The target was the protein TonB: MLIYIHGIGVFMKKGFIGTIFLCGMLLGCSSSAKNPQPKLLYSPNPAYPYYALANRIEGGVAVRYNVGVDGKISKLWILKSEPQHLFDSAVIAAMAQWRYEANKPTQGLTKTIYFKLQAPSD

The starting design was a 69-residue minibinder: SSEEIERLFEELRELQEEYNRLLSEMFKEAQAGGEDAEEKAREYSYKLFKIYSKMDDALEKLEYLMENQ

Predicted complex (target, then binder):
């Protein structure tokens, strides 16, 4: 949260963990695995947070995560959240339920989860 | 008012640490599942939002003090 606290802009402009912290963790364009990536078997969508839905707020959360030998997400980092914090818990709750095929542990997967309101035509 | 500014920075650091801890706990609880998993997820979400609100308040005060010193 500290990286997106609006009023710390003067304080946190350059020296804190913001975007630089996210960029510093993993920046490989080389494939992290020569083996086929694990197949995603179960991936419920995040619930739209009521506050965001009621106020017609859209956004997204970018994450980095690892898949363990049991097919579950073993570690997850939030790389970017817009608006900050608003969608984090919805994404965390959903991805905690995700299941990949077992015995293909993989590190450094990334994904961006978007929260979009449907157009009135739908 | 230098002392108030330092207090607010320390408060923000502590709030960020608590936020990170709760987020990690929420993930573990949600992954473990159980009959009350959705209720626990909502409780964690509420706590995380309250911490964000406290950070926003502290930051607003800090911004004011630094501009009006």
């Amino acid at each position: 949260m500290l990286i997106y606290i609006h009023g710390i802009g003067v304080f946190m402009k350059k020296g804190f963990i913001g975007t630089i912290f996210l960029c510093g963790m993993l920046l490989g364009c080389s494939s992290s695995a020569k083996n086929p990536q694990p197949k995603l078997l179960y991936s419920p969508n995040p619930a739209y947070p009521y506050y965001a839905l009621a106020n017609r707020i859209e956004g997204g959360v970018a994450v980095r995560y690892n898949v363990g030998v049991d097919g579950k997400i073993s570690k997850l980092w939030i790389l970017k959240s817009e608006p900050q914090h608003l969608f984090d818990s919805a994404v965390i709750a959903a991805m905690a339920q995700w299941r990949y095929e077992a015995n293909k542990p993989t590190q450094g997967l990334t994904k961006t989860i978007y929260f979009k309101l449907q157009a009135p035509s739908d | 008012s230098s002392e108030e500014i330092e207090r607010l920075f320390e408060e923000l650091r502590e709030l960020q640490e608590e936020y990170n801890r709760l987020l990690s706990e929420m993930f573990k609880e949600a992954q473990a599942g159980g009959e009350d998993a959705e209720e626990k997820a909502r409780e964690y979400s509420y706590k995380l939002f309250k911490i964000y609100s406290k950070m926003d308040d502290a930051l607003e005060k800090l911004e004011y003090l630094m501009e009006n010193q």

All structures and binding outcomes here were predicted from modeled complexes, and none was measured.

The first step was M to Y at position 26, in the binder's first helix, where the methionine lay against target S89 and A93. With this replacement, the binder was predicted to bind worse, so the starting design remained the reference, the best design so far. The variant could not be placed reliably on TonB. A rigid ring may have fitted that helical surface less easily than flexible methionine.

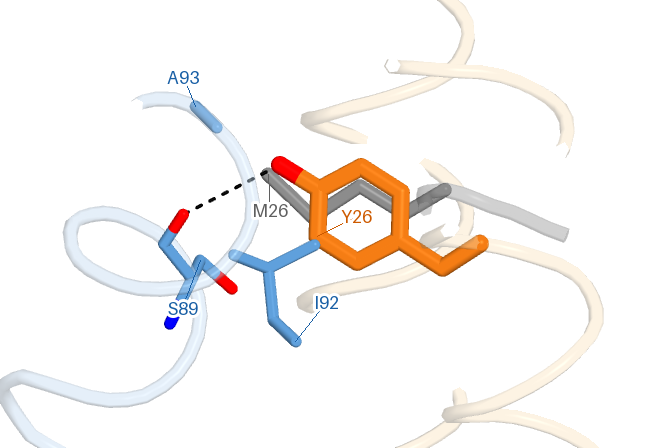
M to Y at binder position 26, with the old side chain in gray, the new one in orange, and target S89, I92 and A93 in blue. Here and below, any dashes link polar atoms that lie close in one sampled model; some don't hold up in repeat predictions, and the text doesn't count them.

Next came S to L at position 53, a second-helix site with no consistent target contact. The predicted effect on binding was an improvement, and this design became the reference. L53 made no lasting contact either, although the binder shifted on the target. Leucine favors helices more than serine does and might have steadied the fold, but the contacts did not explain the gain.

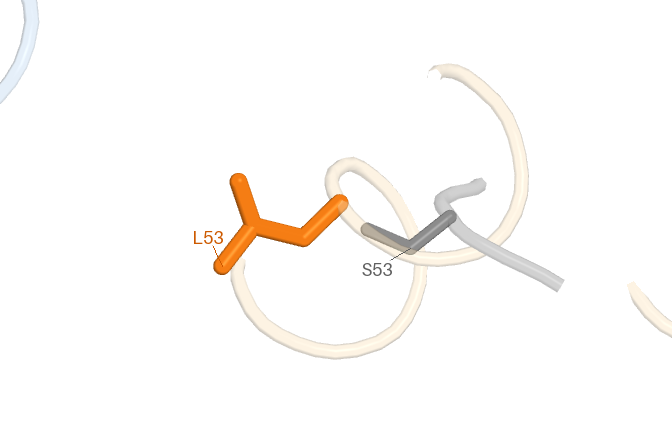
S to L at binder position 53, with no target residue close enough to draw.

The third step was Y to T at position 19, in the first helix. The tyrosine rested against target H85 and D88, hydrogen bonding to D88 and to the H85 backbone. The variant was expected to bind far less tightly than the reference and was dropped. Its placement was uncertain, but short, branched threonine probably could not cover the surface that the ring had.

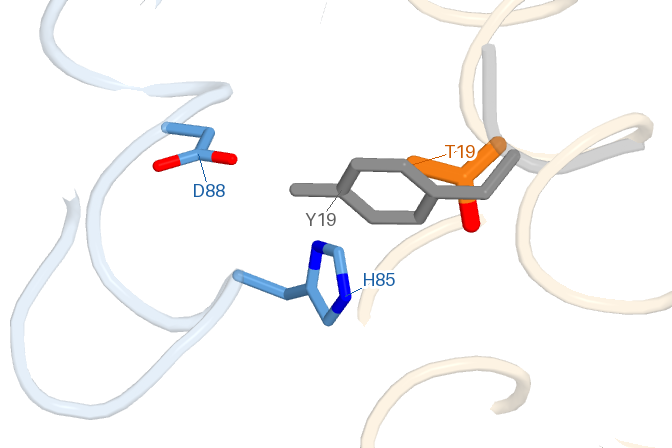
Y to T at binder position 19, beside target H85 and D88.

The same tyrosine, with its hydrogen bonds to target H85 and D88, was changed again: Y to F at position 19. Once this replacement was made, predicted binding was far better, and F19 joined L53 in the reference. The ring still lay against H85 and D88 without the hydrogen bonds, and binder L48 gained contact with target S89. Burying a hydroxyl means stripping away its water, and those bonds may not have repaid the cost.

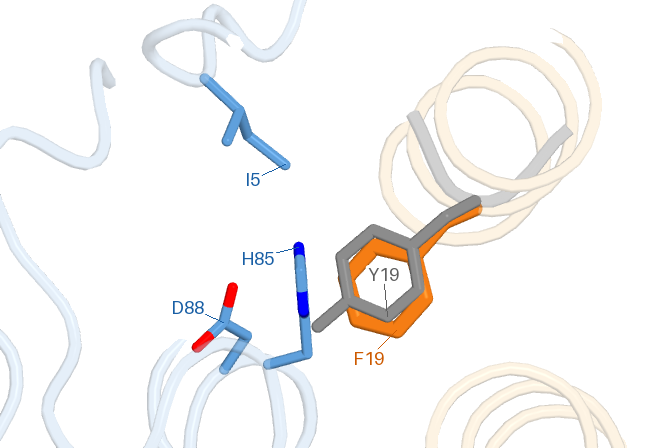
Y to F at binder position 19, near target I5, H85 and D88.

The following step was L to Y at position 23, one helical turn along, where the leucine nestled against target D88, S89 and I92. The computed effect was a large loss of binding, so L23 stayed. No dependable bound arrangement emerged. The spot beside target I92 plausibly suited a compact hydrocarbon side chain better than a long ring with a polar tip.

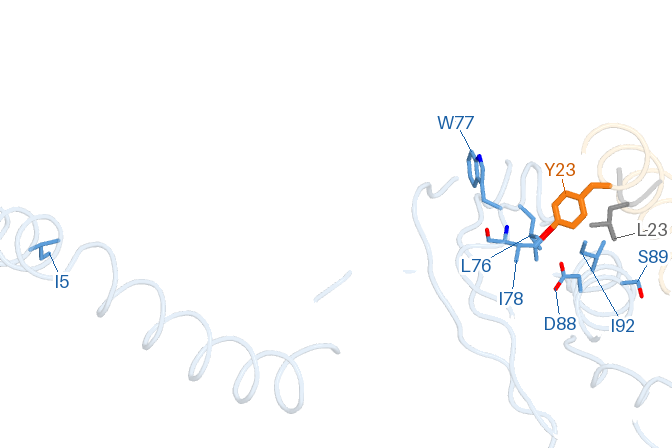
L to Y at binder position 23, among target residues including I78, D88, S89 and I92.

Two replacements then came together, F to Y at position 19 and F to Y at position 27. Binder F19 touched target H85 and D88, while F27, farther along the first helix, sat in a hydrophobic patch of target I3, I73, I92 and A96. The double variant was expected to bind far more weakly than the reference, and neither change was kept. It had no trustworthy placement. Tyrosine had already fared worse than phenylalanine at position 19, so this step could not establish what position 27 contributed.

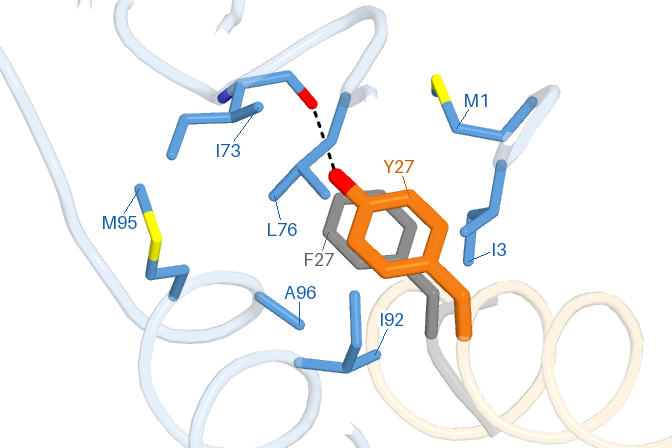
F to Y at binder position 27, with target residues including I3, I73, I92 and A96.

In the second helix, the next step was F to Y at position 49, whose ring leaned on target Y51. With tyrosine there, the binder was predicted to bind far worse, and the reference stood. Y49 still met Y51, but neighboring binder L48 lost its contact with target S89. The hydroxyl may have been awkward to accommodate, although the contacts only partly accounted for so large a drop.

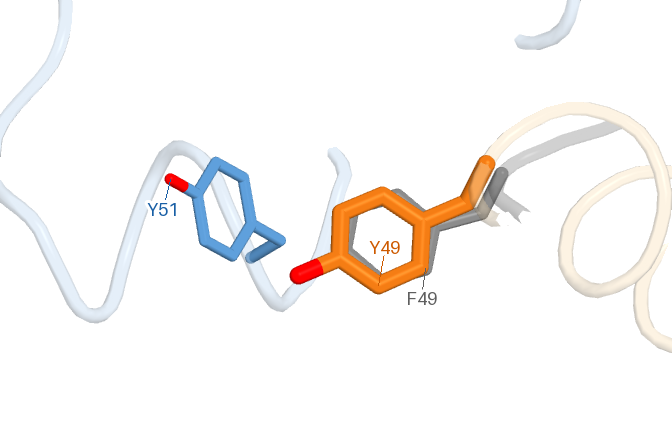
F to Y at binder position 49, next to target Y51.

F to Y at position 49 was then paired with M to H at position 55, also in the second helix. The old residues touched target Y51 and H85, respectively. The modeled effect was reduced binding, and the pair was set aside. The binder shifted, with Y49 reaching target Y51 and L86, H55 lying against target H85, and L48 again leaving target S89. The loss was milder than with Y49 alone, suggesting that H55 partly compensated, perhaps through the shift.

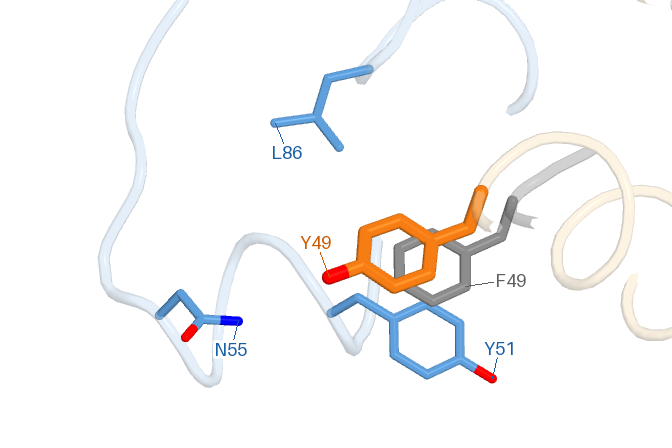
F to Y at binder position 49, with target Y51, N55 and L86.

The next replacement was K to R at position 28, a first-helix residue with no persistent target contact. This variant was expected to bind about as well as the reference, which kept K28. Arginine found no regular partner either, so exchanging one positive side chain for another probably changed little at the interface.

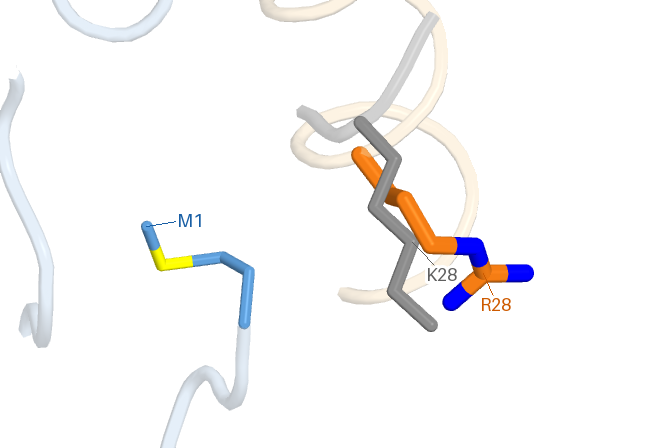
K to R at binder position 28, near target M1.

Then came L to R at position 23, changing the leucine that met target D88, S89 and I92. With arginine in place, predicted binding was far worse, and the leucine was retained. A salt bridge to D88 might have looked plausible, but the variant settled into no reliable position. As with tyrosine, a larger, more polar side chain probably suited this partly hydrophobic site poorly.

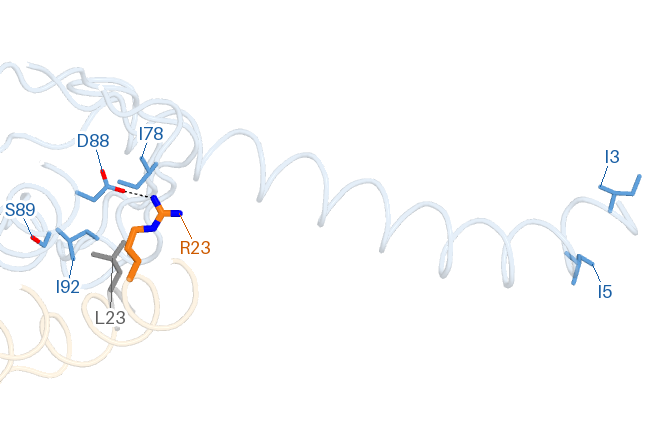
L to R at binder position 23, among target residues including I78, D88, S89 and I92.

Another step made Q to V at position 31, near the end of the first helix. The glutamine touched target K72 and A96 and hydrogen bonded to the target I73 backbone, while its own backbone bonded to target R99. The predicted effect on binding was a steep decline, so Q31 stayed. Valine kept only the A96 contact. It was probably too short to reach K72, and its side chain had no way to hydrogen bond.

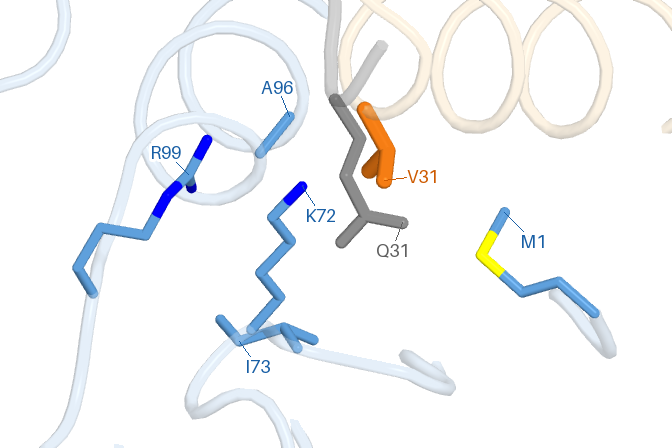
Q to V at binder position 31, with target M1, K72, I73, A96 and R99.

F to R at position 49 followed, replacing the ring that rested on target Y51. The variant was expected to bind much less tightly than the reference and was discarded. R49 only grazed Y51, the binder moved, and its L48 parted from target S89. Arginine can stack on aromatic rings, but this result and the tyrosine variants suggested a preference for a wholly nonpolar ring here.

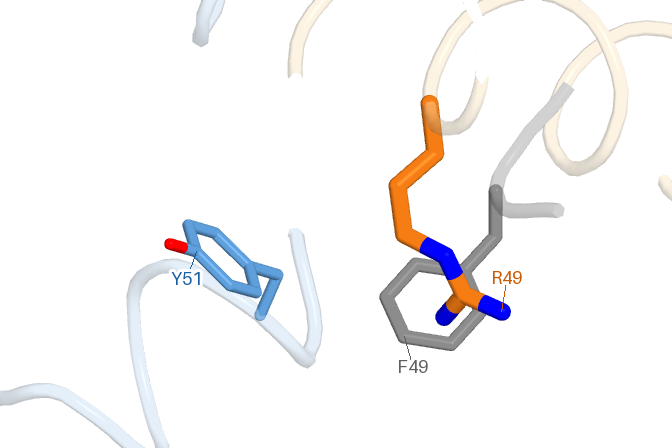
F to R at binder position 49, beside target Y51.

The next step was F to Y at position 9, early in the first helix and without a stable target contact. With this replacement, the binder was predicted to bind about equally well, and the reference was unchanged. Y9 also stayed clear of TonB, which probably explained why an added hydroxyl mattered so little here.

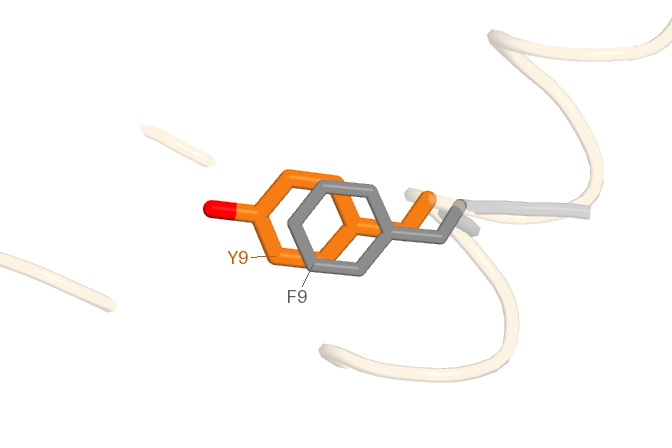
F to Y at binder position 9, with no target residue near enough to show.

After that came F to H at position 19, where the phenylalanine lay across target H85 and D88. The computed effect was sharply reduced binding, so F19 remained. Histidine touched the same residues, so the contacts alone did not explain the loss. Its smaller, more polar ring may have gained less from burial, in line with phenylalanine's advantage over tyrosine.

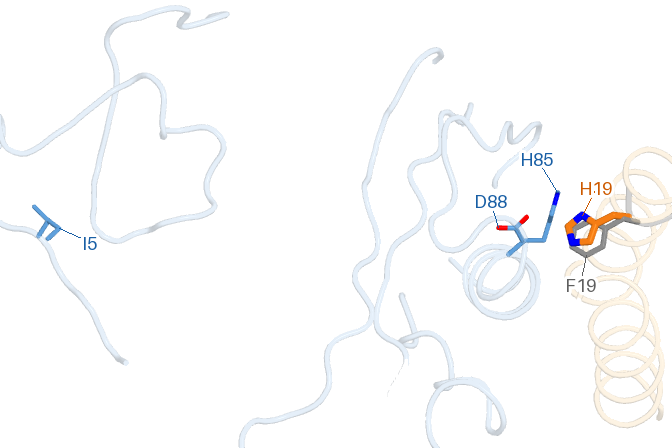
F to H at binder position 19, near target I5, H85 and D88.

A second-helix step combined S to Q at position 45 with M to Y at position 55. The serine only brushed target S89, and the methionine rested on target H85. This variant was expected to bind more tightly than the reference, and both replacements were carried forward. Q45 lightly touched target S89, A90 and A93, and Y55 lay against H85, although binder L48 lost its S89 contact. Glutamine's longer reach or a ring against the histidine could have helped, but neither replacement was tried alone.

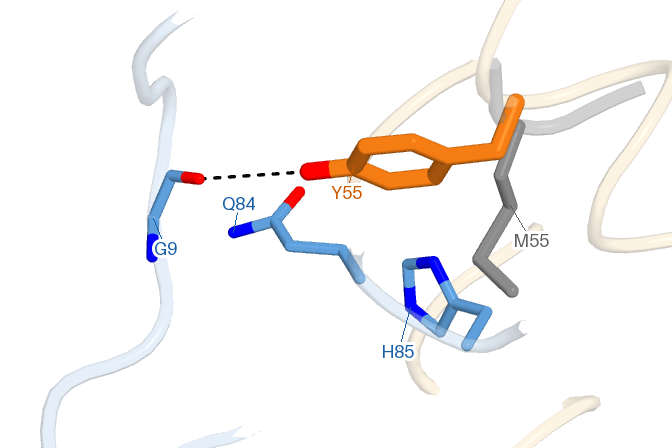
M to Y at binder position 55, with target G9, Q84 and H85.

On that reference, F to Y at position 27 was tried by itself. The phenylalanine sat among target I73, I92 and A96. With the hydroxyl added, the binder was predicted to bind far worse, and F27 was kept. Y27 still met I92 and A96 and hydrogen bonded to the I73 backbone, while binder Q31 lost contact with target K72. The new bond apparently did not make up for putting a polar group in a hydrophobic patch and disturbing a neighbor.

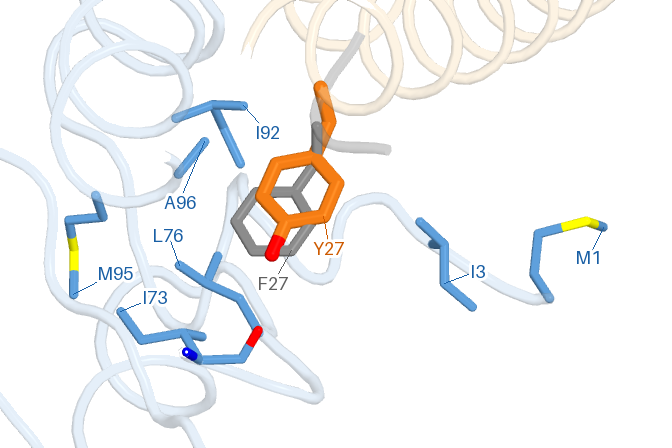
F to Y at binder position 27, with target residues including I73, L76, I92 and A96.

Q to E at position 31 was next combined with L to A at position 59. The glutamine touched target K72 and bonded to the target I73 backbone, while the leucine, in the second helix, just skimmed target Q84. The predicted effect was a large fall in binding, and neither change was adopted. The complex could not be modeled with confidence. Glutamate lacks glutamine's hydrogen bond donor, which may have outweighed any attraction to K72, but a contribution from A59 could not be excluded.

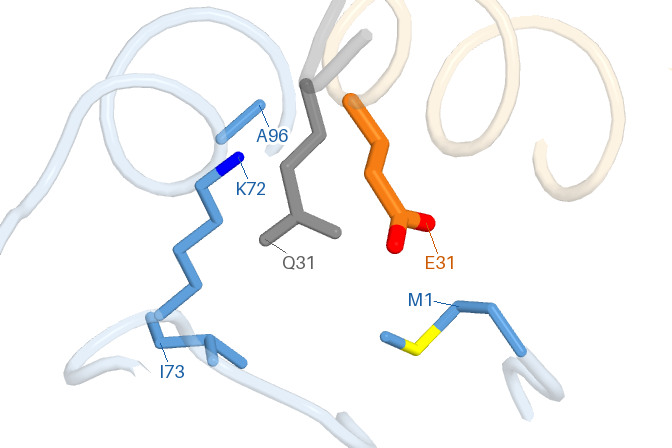
Q to E at binder position 31, with the variant overlaid on the earlier design's pose beside target M1, K72, I73 and A96.

Then came F to Q at position 19, again replacing the ring against target H85 and D88. The variant was expected to bind far less tightly than the reference and was not kept. Q19 touched H85 and hydrogen bonded to both H85 and D88. Binder L48 and Y55 gained contacts with target S89 and Q84, respectively, while binder Q16 lost its contact with H85. Here too, polar bonds seemed a poor trade for a nonpolar ring.

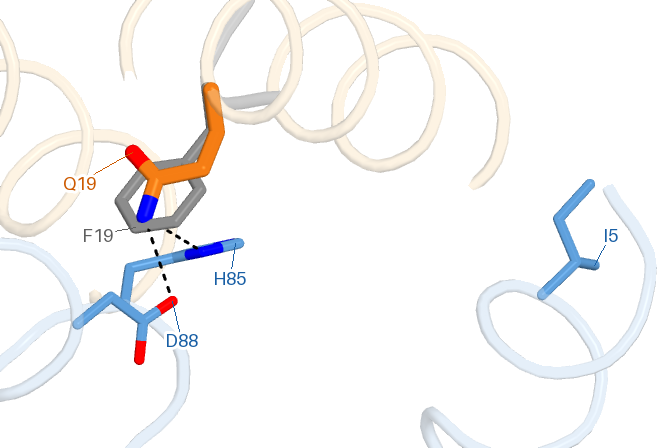
F to Q at binder position 19, near target I5, H85 and D88.

The best design overall carried Y to F at position 19, S to Q at position 45, S to L at position 53 and M to Y at position 55. It had a confidently modeled interface and was predicted to bind far better than the starting design.

Its sequence was: SSEEIERLFEELRELQEEFNRLLSEMFKEAQAGGEDAEEKAREYQYKLFKIYLKYDDALEKLEYLMENQ

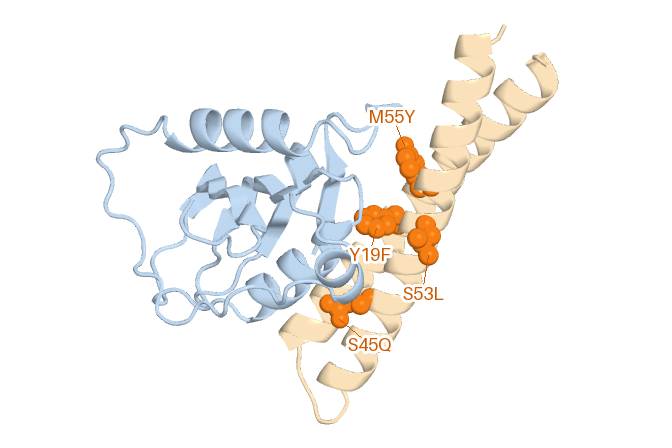
The whole final complex, with TonB in pale blue, the binder in pale orange, and side chains that differ from the start as orange spheres.

Against this target, the predictions favored a nonpolar stripe along the binder's first helix: F19 over target H85 and D88, compact L23 against target I78, D88, S89 and I92, flexible M26 on target S89 and A93, and F27 among target I73, I92 and A96. At its end, they favored the neutral amide of Q31, which reached target K72 and bonded to the I73 backbone.

On the second helix, they favored F49 against target Y51, Q45 and Y55 as a pair, and L53, whose benefit was probably indirect. Target H85 was surrounded by binder Q16, F19, Y52 and Y55, with Y52 also meeting target Y51 and L86, though Q16 and Y52 were never varied.

The predictions argued against larger or more polar residues at binder positions 23 and 26, against giving up Q31, and against polar groups at positions 19, 27 and 49. At positions 19 and 27, they preferred a plain phenyl ring even when the alternative made hydrogen bonds to TonB.